The target was the chaperone NapD from Psychromonas.

Target sequence: MKEEELHVSSLIVHVKSEQILDLTNSIKTMPRAELVTVTEHGKAIVIIEAANQRQIMECIDQINDIDGVVHTSLVYHEFEKSTQNNSEEIQ

Starting binder sequence: SEKSKSKKLKIRRKRLKIQVLIKLAQALIDKLKKNGGSDEDKKKERKDLIEFAILLLFSLLKKIAKEKDDNPDKEIFEDMEQEVIELLAKLAA

All structures and binding outcomes here were computed by a model, and none was measured.

We began with glutamine in place of the binder's Ser6 and lysine in place of its Glu86. The prediction stayed level. Neither position held a steady contact with NapD before or after, and the starting binder remained the working design.

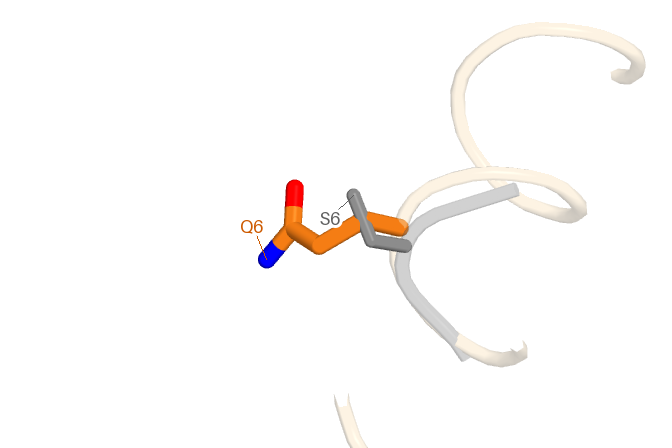
Glutamine in place of Ser6, with no target residue near enough to draw; close-ups show old side chains in gray, new ones in orange and target residues in blue. Only one of the repeated predictions is pictured each time, with dashes for its possible hydrogen bonds; the text follows the consensus of the predictions, so the two can differ.

The next candidate, with alanine in place of Leu24 and lysine in place of Asp48, came out ahead in the prediction. On the binder's first helix, alanine gave up leucine's packing against NapD's Ile45, Val75 and Tyr76, while nearby Val20 gained the target's Ser9 and Tyr76. On the second helix, lysine rested against NapD's His41, which aspartate had only grazed. Perhaps the smaller side chain let the helix settle, or lysine suited a loop carrying the target's Glu40. Both edits entered the working design.

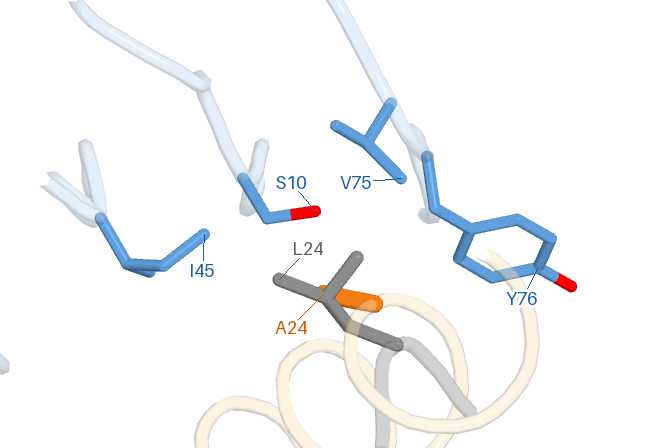
Alanine in place of Leu24, with target Ser10, Ile45, Val75 and Tyr76.

Phenylalanine in place of Arg12, lysine in place of Arg13 and glutamine in place of Ala27 left the binder less likely to bind, by the model. The arginines' salt bridges to NapD's Glu80 and Glu49 both disappeared. Glutamine's new hydrogen bond to the backbone of the target's Val75 apparently could not compensate.

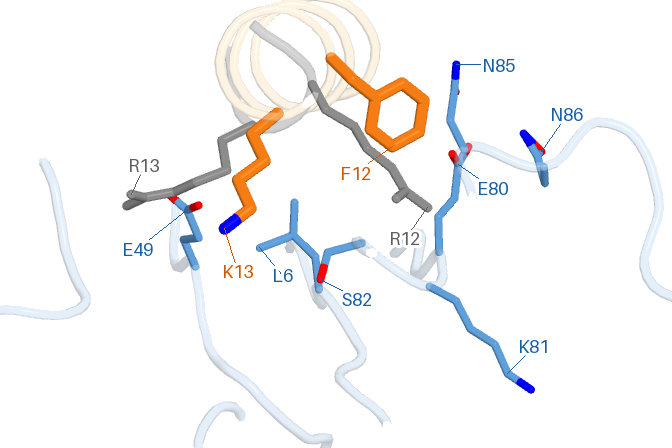
Phenylalanine in place of Arg12 and lysine in place of Arg13, near target Leu6, Glu49 and Glu80.

With phenylalanine in place of Ala27, glutamate in place of Lys48 and leucine in place of Phe52, the prediction hardly moved. The new ring reached NapD's Ile12 and Val75 just as position 52 let go of Ile12, so gain and loss may have cancelled. We kept none of these edits.

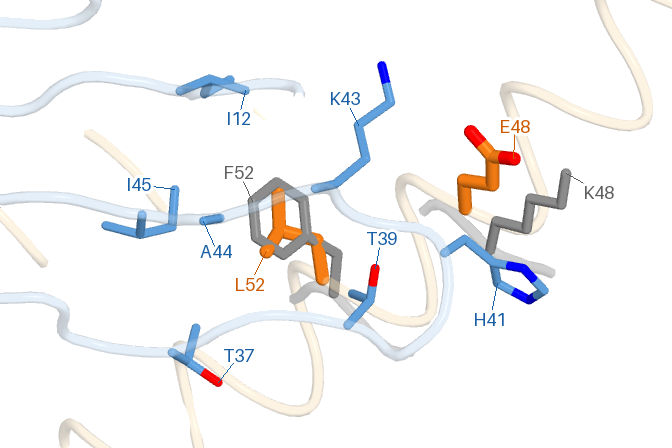
Leucine in place of Phe52 and glutamate in place of Lys48, with target Ile12, His41, Lys43 and Ile45.

Methionine in place of Leu16, phenylalanine in place of Leu21 and serine in place of Leu55 fell far behind in the prediction. Methionine preserved the old contacts, and serine hydrogen-bonded to NapD's Thr37. Phenylalanine, however, lost the target's Ile47, suggesting that a ring fitted poorly there, though the edits were not tested separately.

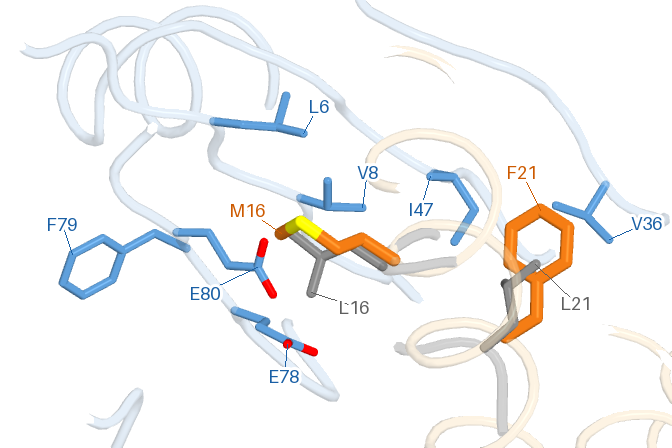
Methionine in place of Leu16 and phenylalanine in place of Leu21, with target Leu6, Val8, Val36 and Ile47.

The model judged binding less likely with glutamate in place of Arg12 and methionine in place of Leu21. Methionine still touched NapD's Val36 and Ile47. The charge reversal was the more obvious suspect, since it turned a salt bridge with the target's Glu80 into two neighbouring negative charges.

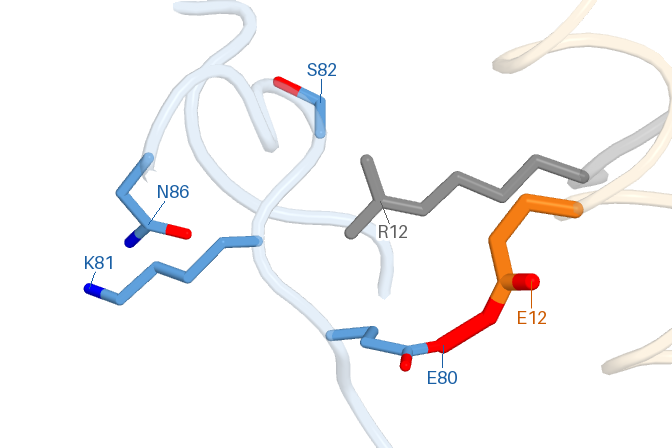
Glutamate in place of Arg12, beside target Glu80, Lys81 and Ser82.

Then came lysine in place of Arg15, valine in place of Leu16 and lysine in place of Leu56. This candidate finished far behind in the prediction, and its pose shifted. Position 15 lost its salt bridge to NapD's Glu80, the shorter valine reached only the target's Val8, and position 56 left the target's Thr37 and Ile45. Both helices had lost contacts at once.

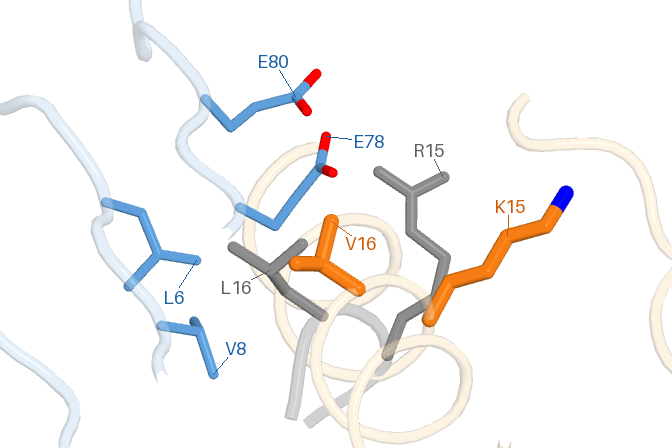
Valine in place of Leu16 and lysine in place of Arg15, with target Leu6, Val8, Glu78 and Glu80.

A candidate with tyrosine in place of both Arg12 and Leu16, and phenylalanine in place of Lys23, was far less likely to bind, by the model. It could not be placed reliably on NapD. Removing two positive charges and crowding leucine's site near the target's Leu6 and Val8 were plausible causes.

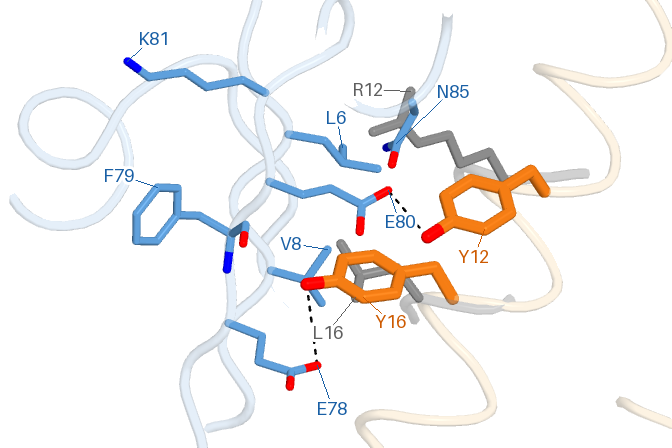
Tyrosines in place of Leu16 and Arg12, with target Leu6, Val8, Glu78 and Glu80.

Lysine in place of Arg15, histidine in place of Lys48 and tyrosine in place of Phe52 came out behind in the prediction. Lysine again failed to hold NapD's Glu80. Histidine hydrogen-bonded to the target's Lys43 and tyrosine to the backbone of its Val13, but the ring left NapD's Thr39 and Ala44, and the binder's first helix lost hydrophobic contacts.

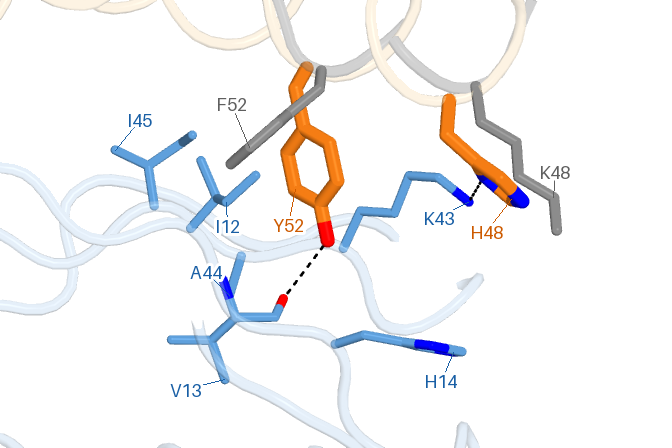
Tyrosine in place of Phe52 and histidine in place of Lys48, with the old binder laid onto the new pose near target Ile12, Val13 and Lys43.

Pairing tyrosine in place of Phe52 with lysine in place of Glu45 put the binder far behind in the prediction. The binder's position 45 made no steady contact either way, so suspicion fell on tyrosine. It again bonded to NapD's Val13 backbone, while losing the target's Thr39, Ala44 and Ile45. Satisfying the extra hydroxyl may have drawn the ring out of its seat.

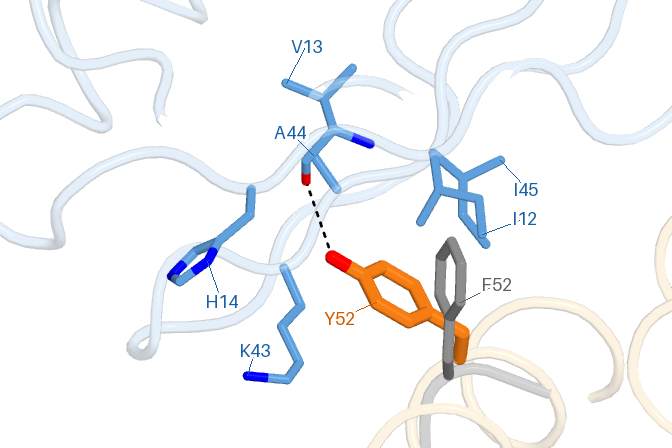
Tyrosine in place of Phe52, with the old binder laid onto the new pose near target Ile12, Val13, Ala44 and Ile45.

With asparagine in place of Arg13 and aspartate in place of Lys17, binding became far less likely, by the model. No dependable pose emerged. The original residues had formed salt bridges with NapD's Glu49 and Glu34, and a short neutral side chain and an acid presumably suited that negative patch poorly.

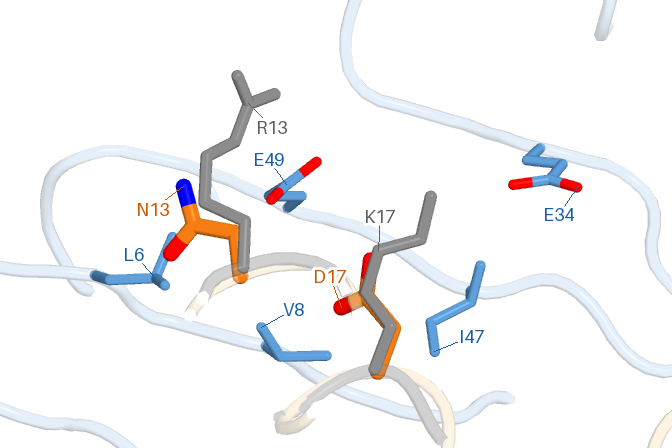
Aspartate in place of Lys17 and asparagine in place of Arg13, laid onto the earlier pose beside target Glu34, Ile47 and Glu49.

We next had lysine in place of Arg13, glutamate in place of Leu21 and tyrosine in place of Phe52. The candidate trailed by a wide margin in the prediction, and its position on NapD was uncertain. Two edits had appeared in earlier setbacks, and glutamate put a charge where leucine had covered the target's hydrophobic Val36 and Ile47.

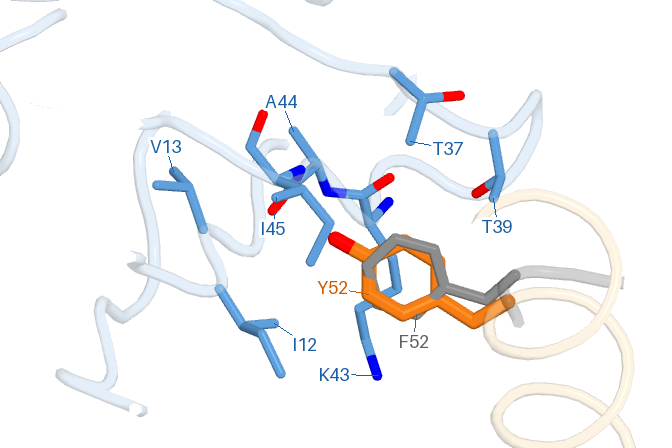
Tyrosine in place of Phe52, with target Ile12, Val13, Thr39 and Ile45.

Methionine in place of Leu21, together with asparagine in place of Lys63, came out behind in the prediction. Asparagine lost the salt bridge to NapD's Glu34. Methionine kept its own partners, but the binder's Val20 slipped off the target's Ile47, as it had with this methionine before, so either edit could have contributed.

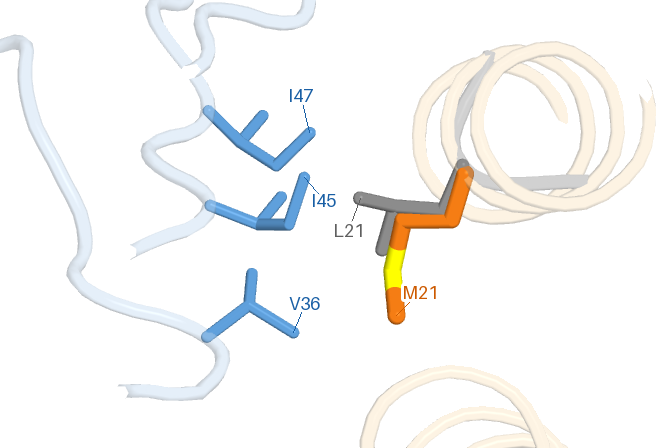
Methionine in place of Leu21, with target Val36, Ile45 and Ile47.

By the model, arginine in place of Leu16 and tyrosine in place of Leu55 made binding less likely. Tyrosine spread across NapD's Thr37, Val38 and Thr39. Arginine formed salt bridges with the target's Glu78 and Glu80, but lost its contact with Leu6, and the binder's Arg15 lost Glu80. The new charge may simply have competed with its neighbour.

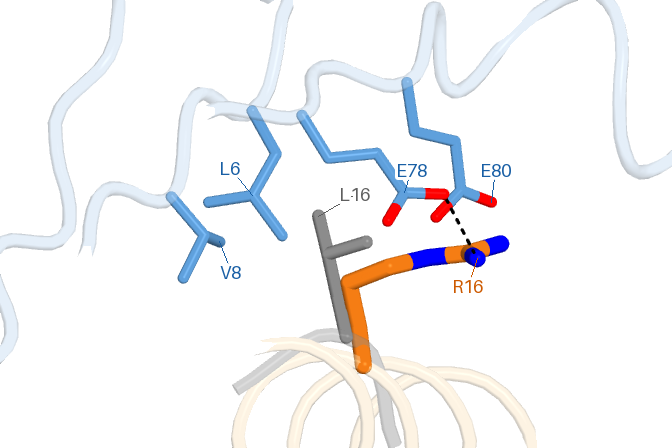
Arginine in place of Leu16, with target Leu6, Val8, Glu78 and Glu80.

Phenylalanine in place of Ala27, serine in place of Leu55 and leucine in place of Ala92 came out ahead in the prediction. The ring lay against NapD's Ile12 and Val75, this time with the binder's Phe52 retained. Serine hydrogen-bonded to the target's Thr37, and perhaps made room for the binder's Glu51, which now reached NapD's Thr39 and His41. Position 92, on the third helix, made no steady contact. No edit could be credited alone, and all three joined the working design.

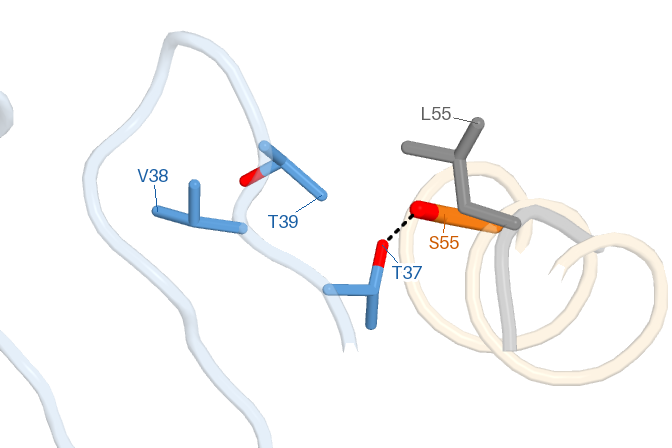
Serine in place of Leu55, with target Thr37, Val38 and Thr39.

Lysine in place of Glu86 and asparagine in place of Ala93 drew level with this working design in the prediction. Both sat toward the binder's C-terminus without steadily touching NapD, and neither was kept.

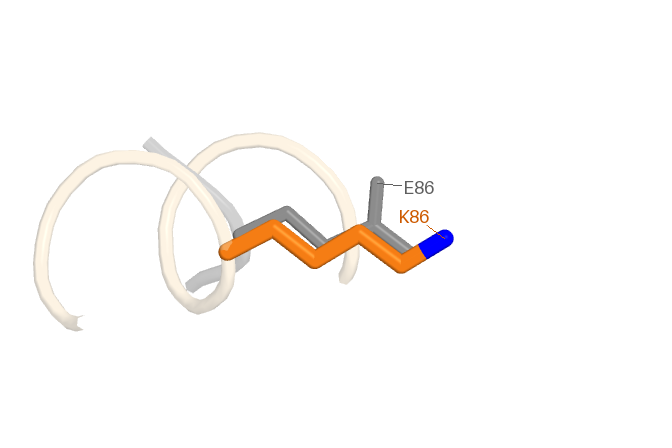
Lysine in place of Glu86, with no target residue near enough to draw.

Histidine in place of Phe27, glutamine in place of Lys90 and asparagine in place of Ala93 left the binder about as likely to bind, by the model. Only position 27 touched NapD, keeping Val75 but losing Ile12, so that extra contact seemed dispensable. The working design stood.

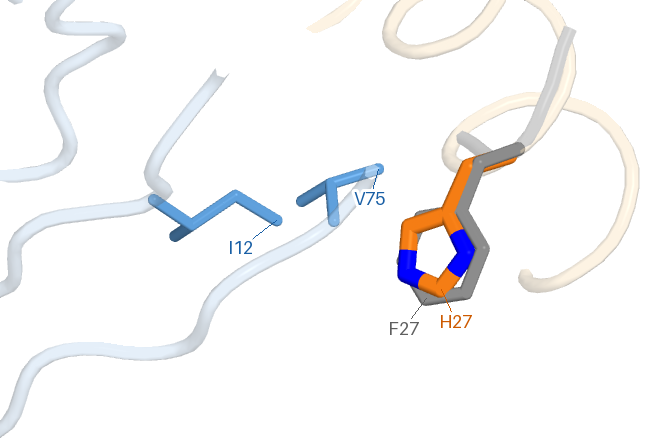
Histidine in place of Phe27, with target Ile12 and Val75.

The prediction was also essentially unchanged with alanine in place of Glu67, glutamine in place of Lys90 and asparagine in place of Ala93. All lay outside the interface, and we carried none forward.

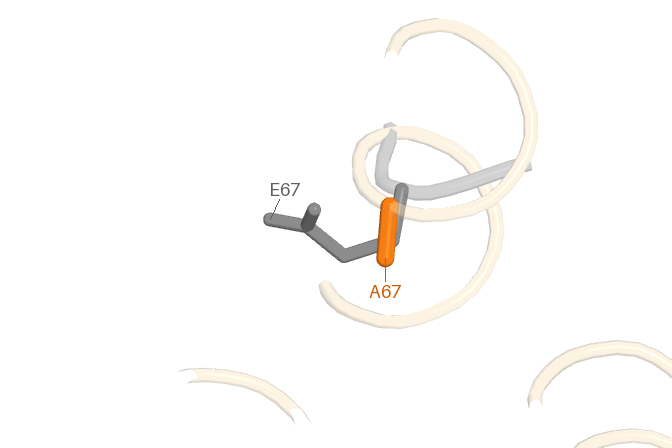
Alanine in place of Glu67, with no target residue near enough to draw.

Tyrosine in place of Leu21 and arginine in place of Lys63 landed far behind in the prediction. Tyrosine kept NapD's Val36 and Ile47 and added a hydrogen bond to its Glu34. Arginine retained the salt bridge to that glutamate, though it left Val36. These contacts did not explain so large a drop.

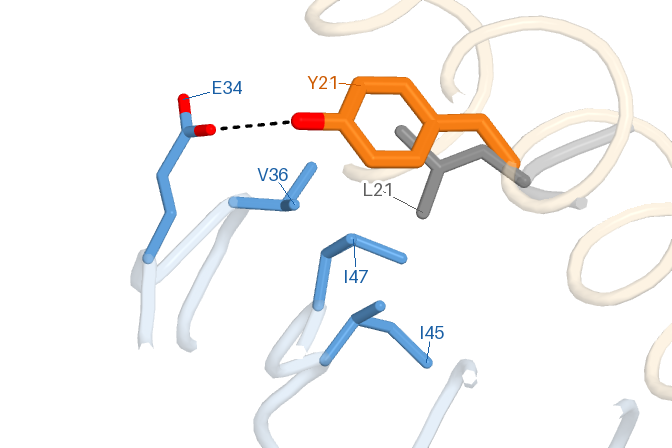
Tyrosine in place of Leu21, with target Glu34, Val36, Ile45 and Ile47.

The best design overall therefore carried Ala24, Phe27, Lys48, Ser55 and Leu92. It came out far ahead of the starting binder in the prediction, with a confidently modelled interface.

Final binder sequence: SEKSKSKKLKIRRKRLKIQVLIKAAQFLIDKLKKNGGSDEDKKKERKKLIEFAISLLFSLLKKIAKEKDDNPDKEIFEDMEQEVIELLAKLLA

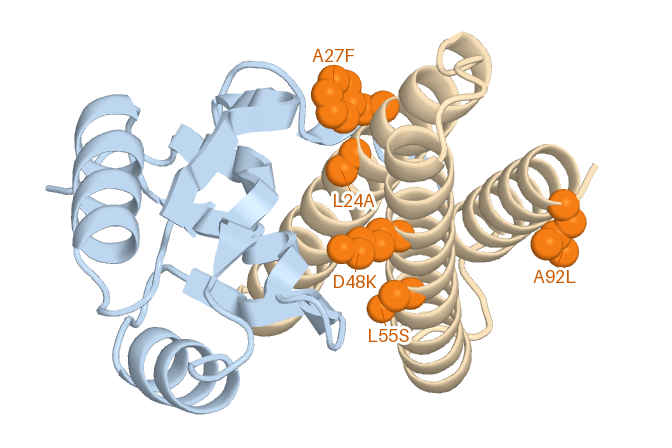
The final complex, with the target in pale blue, the binder in pale orange and side chains that differ from the start as orange spheres.

So what did NapD want? The predictions favored two helices covering its strands, with positive charges facing its glutamates: the binder's Arg12 and Arg15 at Glu80, Arg13 and Lys17 at Glu49, and Lys17 and Lys63 at Glu34. Lysine did not reproduce arginine's salt bridges at positions 13 or 15.

In the centre, they favored hydrophobic side chains: the binder's Leu16 and Val20 over NapD's Val8, Leu21 over Val36 and Ile47, and Phe52 and Leu56 over Ile45. The best design paired these with small residues at binder positions 24 and 55, a ring at 27 and lysine at 48, while edits to the third helix seemed to matter little.

Although edits always came in combination, the predictions argued against removing those positive charges, replacing Leu16 or Leu21, adding a hydroxyl to Phe52, or trading hydrophobic packing for a new polar bond in the centre of the interface.